Mutating a minibinder against a retron-associated putative HNH endonuclease

The site on this target, a putative HNH endonuclease from a Bacillaceae retron system, posed a problem of mixed chemistry. Isoleucines, valines and a tyrosine lay among charged and polar groups, across loop, strand and helix. A binder had to cover the nonpolar patches without stranding their polar neighbors away from water. All structures, and every verdict on whether binding rose, fell or held, came from computation rather than measurement.

Target sequence, possibly one domain of the protein: MKKVNRSVIPDSLRINGGKWTADLLAAVQQTGEFSKVSSSLKSNYNQPDVKAALEKMYSGKCCYCERYLGIDSYEHIEHRKPKGLPQFHHLTYEWNNLHWCCQMCNMAKRNQWDDEYPILDPAVEDPKEHVTFNIITGEIAPIQNQKRGETTIKHADLNRDKLVRARERISQKVIKTIVRAKSTPTPEDEAFYKESLLELTHEEADFSSFMEQIVREYL

Starting minibinder, 63 residues: MTFQERLEALKERAKKFDSVEEAEEIIAEIQQTARDVKAARDPEHKKLYELANDTFKITVPNL

A model of the two together, with the target as the first chain:
């Protein structure tokens, strides 16, 4: 999970968001239940410009787990404040509530929400202040007394087996490179290994926040 | 030998190694122990993972 900068609101949301919100809320009032509202009124945020902006903000990665969402990936527009909760229906088309997410994190989170210790917003907050990785196991844990880190890990299921295994496999390769960087007698070879490690911290790289932590702590 | 005893023994080796090959061996054994803890579904796994990470933190600076 990596801090990003919120881009300018896409034109479709800027132009249409007020009307889409009004029509949605009127339909909720008429039906008495969000679940009975027409799917078209609940999904107008699925515009090409909205998807392109969210994808660019997250460098094509999931906002929570940082898996790259390449060809044949199932991407979701994530509502951090879940649109399915009555107190948040009005935020369905709010640009600052929209994020880019993989299917697994989105399905794990669903409508879960903790009012006291809400899931982190990666476009506002720095996840490094709330969560940390175990470099050996690939697990993620809350920093001591960081309840919002705990909520984020739980709600997005950030320690699911496949995700932990993916981080562990990358960590094994990176650790080998760190040992070589620190044990080479040649300053030029040391510089080469360090540069190779820094490339893994690039914003488009899988799990780059995990790689940043490893590089920061051991280089 | 328990998982904790394995990691404590590796921790003592991590303070004393005198070759890159031994450092690589220690790191590989830390990683293998963490995998064995997971496979065994050991109820103390959180403490054992912390100990594995702490042992690794000793090994790298002594290179």
């Amino acid at each position: 999970m990596k801090k990003v900068n919120r881009s300018v609101i896409p034109d479709s949301l800027r132009i249409n968001g007020g009307k889409w919100t009004a029509d949605l809320l009127a339909a909720v009032q008429q039906t008495g239940e969000f679940s009975k509202v027409s799917s078209s009124l609940k999904s107008n945020y699925n515009q090409p410009d909205v998807k392109a902006a969210l994808e660019k903000m997250y460098s094509g990665k999931c906002c929570y787990c940082e898996r790259y969402l390449g060809i044949d990936s199932y991407e979701h527009i994530e509502h951090r404040k879940p649109k399915g909760l009555p107190q948040f229906h009005h935020l369905t088309y709010e640009w600052n509530n929209l994020h880019w997410c993989c299917q697994m994190c989105n399905m794990a989170k669903r409508n879960q929400w903790d009012d006291e210790y809400p899931i982190l917003d990666p476009a506002v907050e720095d996840p490094k202040e709330h969560v940390t990785f175990n470099i050996i196991t690939g697990e993620i844990a809350p920093i001591q007394n960081q309840k919002r880190g705990e909520t984020t890990i739980k709600h997005a299921d950030l320690n699911r087996d496949k995700l932990v295994r993916a981080r562990e496999r990358i960590s094994q390769k990176v650790i080998k490179t760190i040992v070589r960087a620190k044990s080479t007698p040649t300053p030029e070879d040391e510089a080469f290994y360090k540069e190779s490690l820094l490339e893994l911290t690039h914003e488009e790289a899988d799990f780059s926040s995990f790689m940043e932590q490893i590089v920061r702590e051991y280089l | 030998m328990t998982f904790q005893e394995r990691l404590e023994a590796l921790k003592e080796r991590a303070k004393k190694f005198d070759s890159v090959e031994e450092a690589e061996e220690i790191i590989a054994e830390i990683q293998q122990t963490a995998r064995d803890v997971k496979a065994a579904r050991d109820p103390e796994h959180k403490k054992l993972y912390e100990l594995a990470n702490d042992t690794f933190k000793i090994t790298v600076p002594n290179l």

The starting design, which served as the first lead, presented its second and third helices to the target. From helix 2, binder V20, E24, I27 and I30 met target S183, V179, I175 and I136, respectively. From helix 3, binder Y49 and N53 lay near the target's N134–T137 segment, F56 sat against target I136, I175 and Y218, and K57 and V60 also reached Y218. The binder's terminal L63 rested on target V179 and K182. Every mutation below was in the binder.

1. R35A and E50P were made together. R35, in helix 2, had grazed target E168 and Q172, and E50, in helix 3, had grazed target N134. Binding to the target under this pair was predicted to be severely impaired. No reliable bound arrangement emerged. Proline lacks the amide hydrogen that a helix needs and may have distorted helix 3, though removing the arginine could also have mattered.

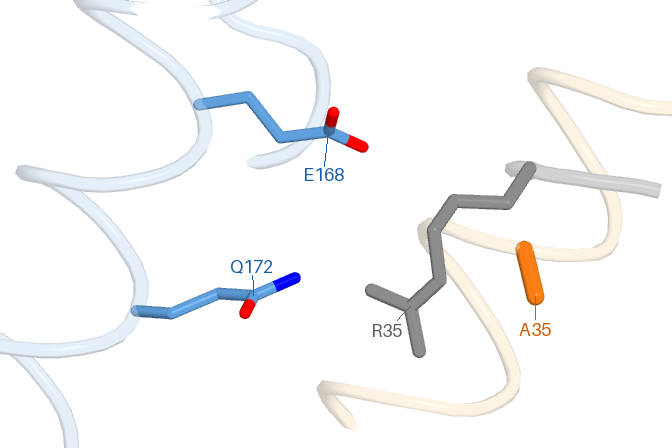
R35A is shown near target E168 and Q172, with the old side chain gray, the new one orange and target residues blue, as in all the close-ups. Each close-up shows one of several predicted models, with close polar atoms joined by dashes; the discussion ignores those that don't recur across predictions.

2. E24F replaced a helix 2 glutamate that lay against target V179. The mutant's predicted engagement with the target faded. The phenylalanine reached both K176 and V179, but binder V20, I30 and N53 lost their contacts with target S183, I136 and N134. The bulky ring may have shifted the whole binder, trading distant contacts for a local gain.

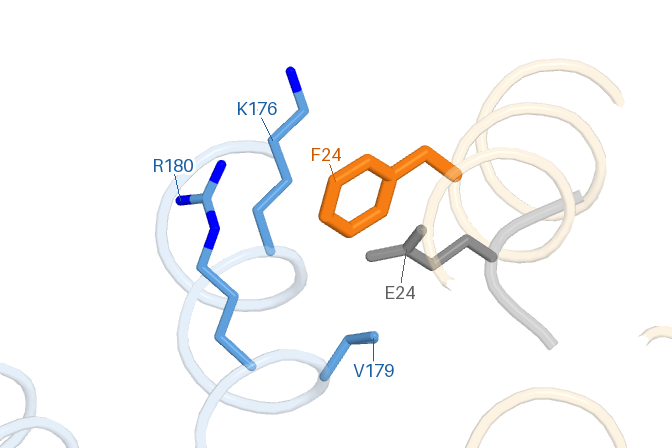
E24F is shown with target K176, V179 and R180.

3. A34T enlarged a helix 2 alanine that had only brushed target I136 and T137. For binding to the target, the mutation was computed to be detrimental. The threonine settled against T137, and binder E24 gained a salt bridge to target R180. However, binder I30 left target I136, and Y49 lost both its backbone hydrogen bond to N134 and its contact with E139. There was probably too little room beside the target loop for a branched side chain.

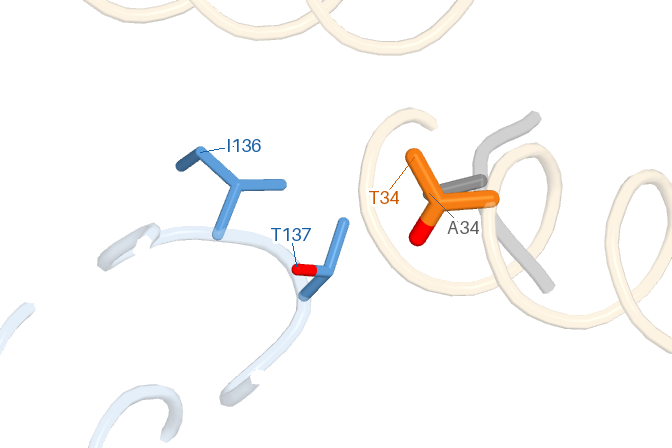
A34T is shown with target I136 and T137.

4. Y49Q and N53H altered helix 3. Y49 had rested on target T137 and E139 and made the backbone hydrogen bond to N134, which N53 also touched. Following these mutations, the binder was predicted to bind more weakly. The histidine hydrogen-bonded to target Y218 and binder F56 gained target I135, but the glutamine only skimmed the tyrosine's former partners, and binder I30 lost I136. Removal of the broad aromatic face was a plausible cause, although the histidine's share could not be separated.

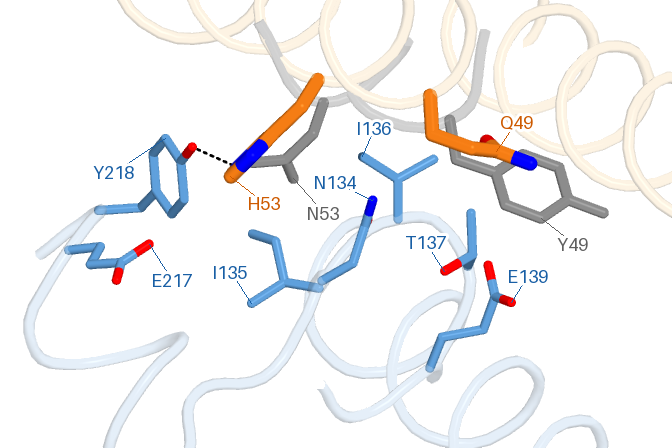
N53H and Y49Q are shown with target N134, I135, I136, T137, E139, E217 and Y218.

5. N53H was next paired with L63F. N53 had contacted target N134, while L63, at the binder's tail, had covered target V179 and K182. Had this pair been adopted, the target would have been held far more weakly, according to the prediction. The model gave no dependable pose. Since H53 had still allowed one in mutant 4, the rigid ring at position 63 was a suspect, but it was never tested alone.

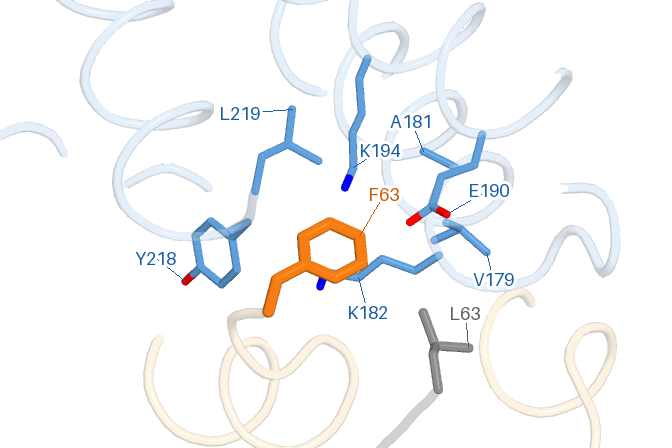
L63F, overlaid on the lead's pose, is shown with target V179, A181, K182, E190, K194, Y218 and L219.

6. A34Y and R35Y put adjacent tyrosines into helix 2. A34 had lightly touched target I136 and T137, and R35 had lightly touched E168 and Q172. This form of the binder was expected to grip the target much less tightly. It could not be placed with confidence. Crowding at position 34 would agree with the threonine result, though this mutant, like the first, also gave up R35.

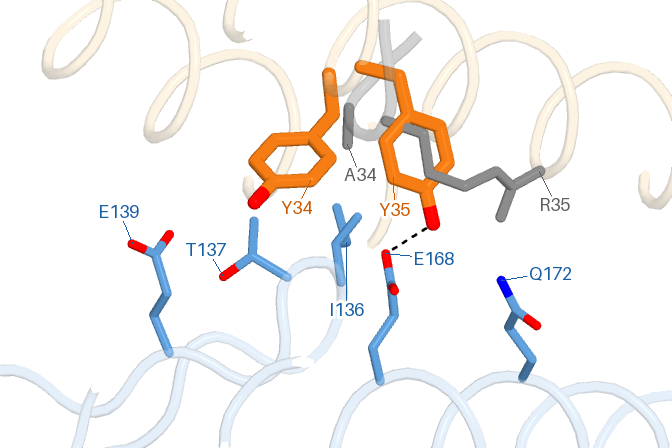
A34Y and R35Y are shown with target I136, T137, E139, E168 and Q172.

7. Q31I and K57Y changed one residue in each contacting helix. Q31 had been at the fringe of target I136, Q172 and I175, and K57 had lain along target Y218. Modelled binding under these mutations was impaired. The isoleucine fitted against I136 and Q172, binder R35 gained a hydrogen bond to Q172, and the tyrosine met target I135 and E217 instead of Y218. Losing the lysine's contact, or its positive charge near E217, may have outweighed these gains, but the contacts gave no clear explanation.

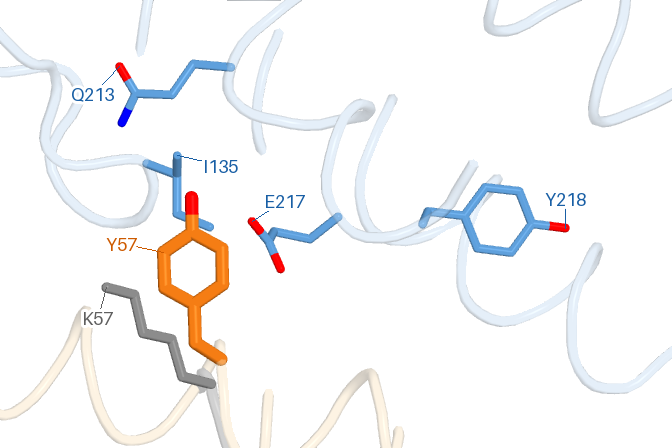
K57Y is shown with target I135, Q213, E217 and Y218.

8. R35P and K57E replaced two basic residues, the arginine at the edge of target E168 and Q172 and the lysine on target Y218. The mutant's computed engagement with the target fell sharply. No convincing complex formed in the model. Proline could have disrupted helix 2, and glutamate could have been repelled by target E217, so neither mutation could be blamed alone.

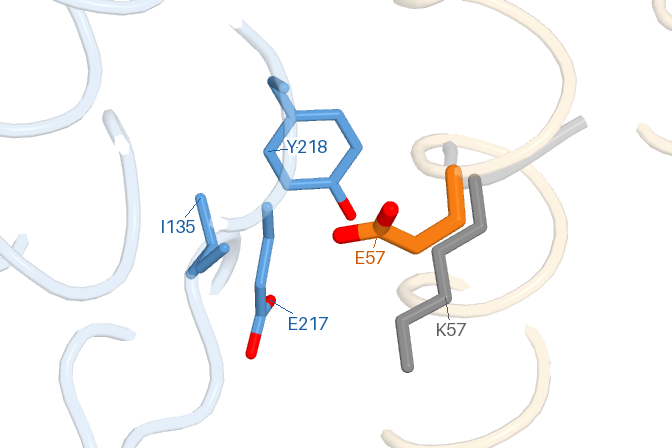
K57E, overlaid on the lead's pose, is shown with target I135, E217 and Y218.

9. A52S added a hydroxyl to a helix 3 alanine that just reached target I136. The mutation was predicted to be detrimental to binding. The serine remained a marginal contact, and binder E24 picked up target K176. Meanwhile, binder Y49 lost its backbone hydrogen bond to N134, N53 left that same residue, and V20 left S183. Even a small addition here appeared to unsettle helix 3, and a hydroxyl was a poor chemical match for isoleucine.

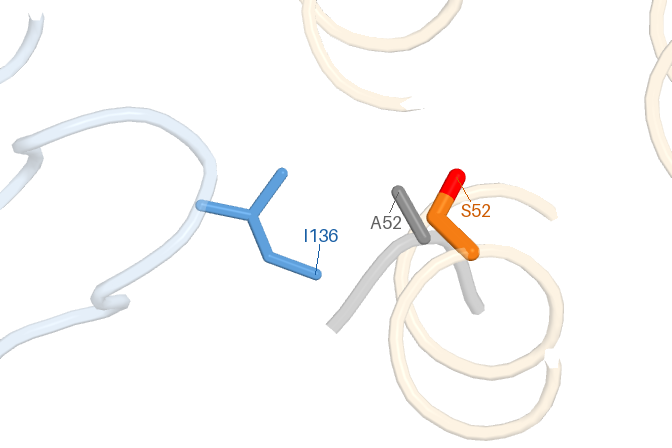
A52S is shown with target I136.

10. V20Y and K38L lay toward opposite ends of helix 2. V20 had sat against target S183, and K38 had made glancing contact with target D161, V164 and R165. Following these mutations, the binder was predicted to bind far more weakly. No trustworthy pose was available to explain why. The tyrosine may have been too large for the valine's place, or the leucine ill suited to a largely charged patch.

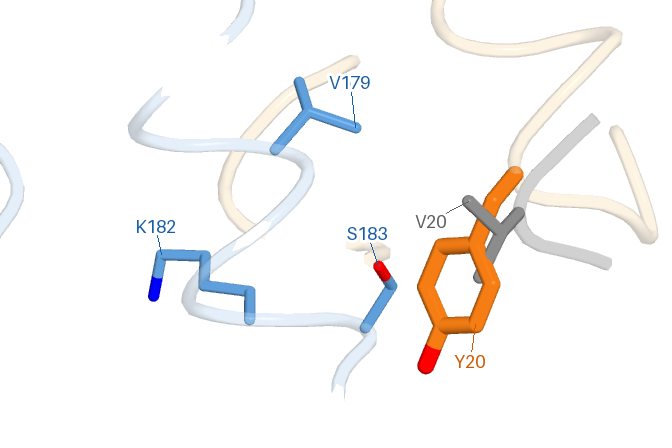
V20Y is shown with target V179, K182 and S183.

11. A52V gave the alanine bordering target I136 a larger nonpolar side chain. With this mutation, the target was expected to be held more weakly. The valine did make firmer contact with I136, but binder I30 lost its own, and the links from Y49 and N53 to target N134 disappeared again. Since polar serine and nonpolar valine both cost those links, size or alanine's stronger helix preference probably mattered more than polarity.

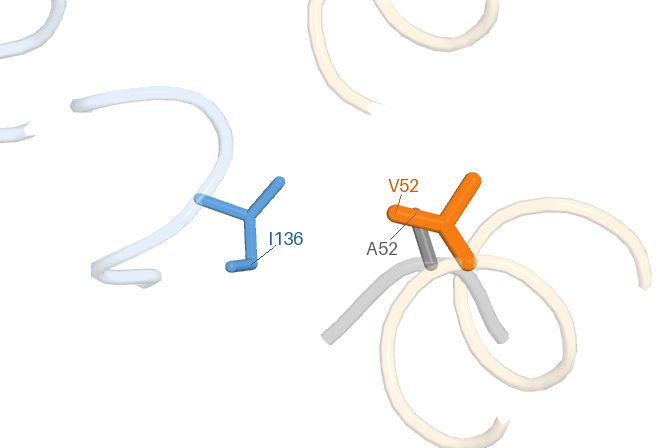
A52V is shown with target I136.

12. Y49F and E50V changed neighbors in helix 3. Y49 had covered target T137 and E139 with its backbone hydrogen bond to N134 in place, and E50 had been peripheral to N134. This form of the binder was predicted to grip the target more tightly, and it became the current lead. The phenylalanine kept the tyrosine's contacts, and the valine stayed peripheral, so the contacts did not explain the gain. The hydroxyl was apparently dispensable, and shedding it or the negative charge may have lowered the cost of excluding water.

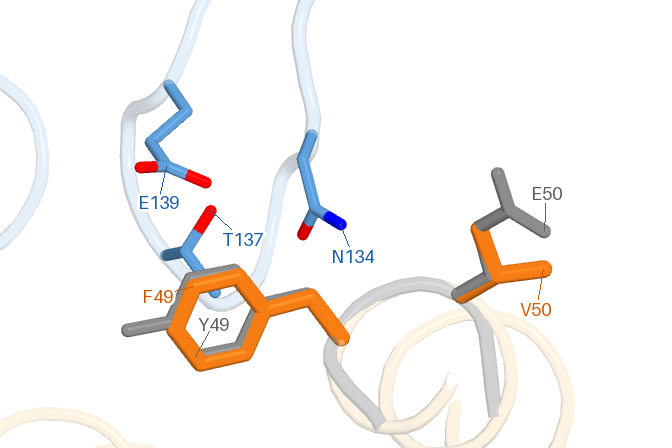
Y49F and E50V are shown with target N134, T137 and E139.

13. F49L and A52S were made on the new lead, where F49 engaged target N134, T137 and E139 and A52 skirted I136. Predicted binding under this pair was greatly impaired. The leucine scarcely reached the ring's partners, the backbone hydrogen bond was gone, and the serine still only grazed I136. Binder I30, N53 and V60 lost target I136, N134 and Y218, respectively. New contacts from binder E24 to K176 and F56 to I135, and a hydrogen bond from Q31 to the I136 backbone, did not compensate. A52S had been unfavorable alone, but the steeper fall here suggested, as mutant 4 had, that position 49 needed a ring.

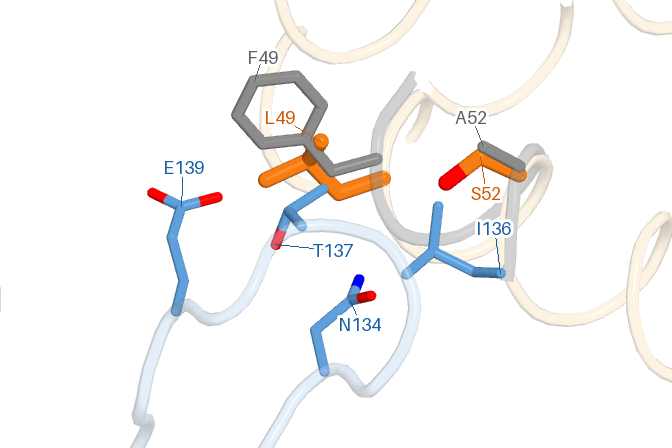
F49L and A52S are shown with target N134, I136, T137 and E139.

14. N53Q lengthened by one methylene the helix 3 residue that touched target N134. The mutant's predicted engagement with the target intensified, and it became the current lead, retaining Y49F and E50V. The glutamine kept N134, added contact with I135 and hydrogen-bonded to the I135 backbone, while binder F56 also gained I135. The extra reach probably let the amide satisfy a backbone group of the target loop, which neither asparagine nor the histidine in mutant 4 had done.

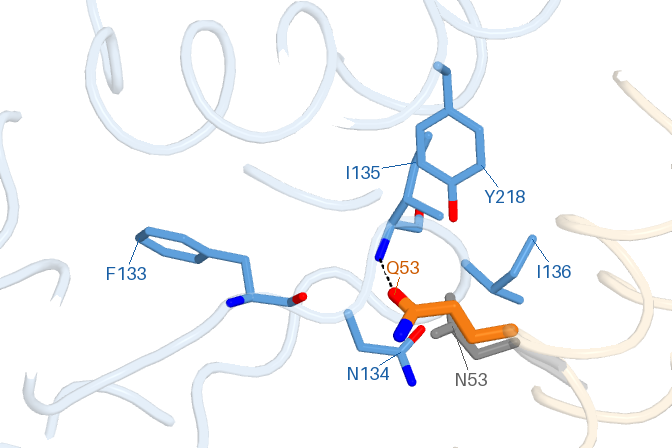
N53Q is shown with target F133, N134, I135, I136 and Y218.

15. K47A and P61K replaced two helix 3 residues, neither of which had any persistent contact with the target. For binding, the pair was computed to be beneficial, and both mutations were carried forward. The new residues also stayed clear of the target, but binder V60 gained target I178. The effect was presumably indirect. Removing the proline may have regularized the end of the helix, and alanine favors helices, but the mutations were not tested separately.

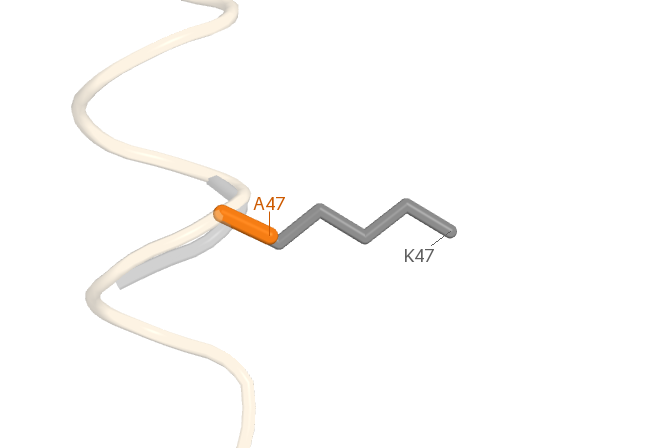
K47A is shown with no target residue close enough to be drawn.

The best design overall was mutant 15, carrying K47A, Y49F, E50V, N53Q and P61K. Its predicted binding was far better than that of the starting design, and its interface was modelled with confidence.

Final sequence: MTFQERLEALKERAKKFDSVEEAEEIIAEIQQTARDVKAARDPEHKALFVLAQDTFKITVKNL

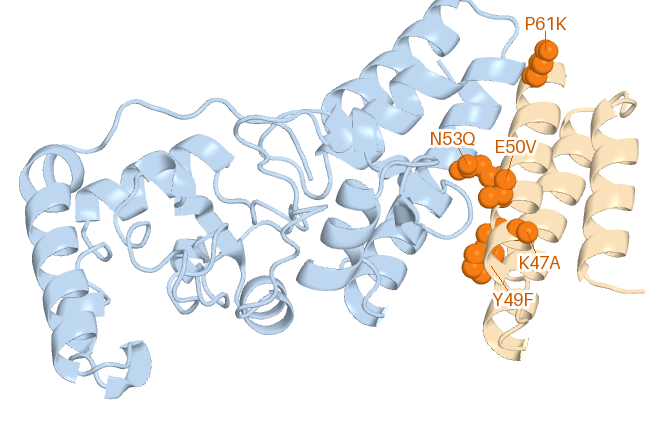
The whole final complex is shown with the target pale blue, the binder pale orange and the side chains that differ from the start as orange spheres.

The predictions favored a binder whose third helix lay closely along the target's N134–E139 segment. That meant an aromatic ring at binder position 49, over target T137 and E139 with the backbone hydrogen bond to N134 intact, and a glutamine at 53 reaching the I135 backbone. Binder F56, never mutated, supplied a large nonpolar face for target I135, I136, I175 and Y218, with K57 also lying on Y218. Aliphatic binder residues completed the interface: V20 on target S183, I30 on I136, V60 on I178, K182 and Y218, and L63 on V179 and K182.

The predictions also favored keeping alanine at binder positions 34 and 52 and avoiding an aromatic ring at 24, since these substitutions cost established contacts elsewhere. On evidence from paired mutations only, they argued against prolines in the contacting helices, rings at 20 or 63, and replacing R35 or K57.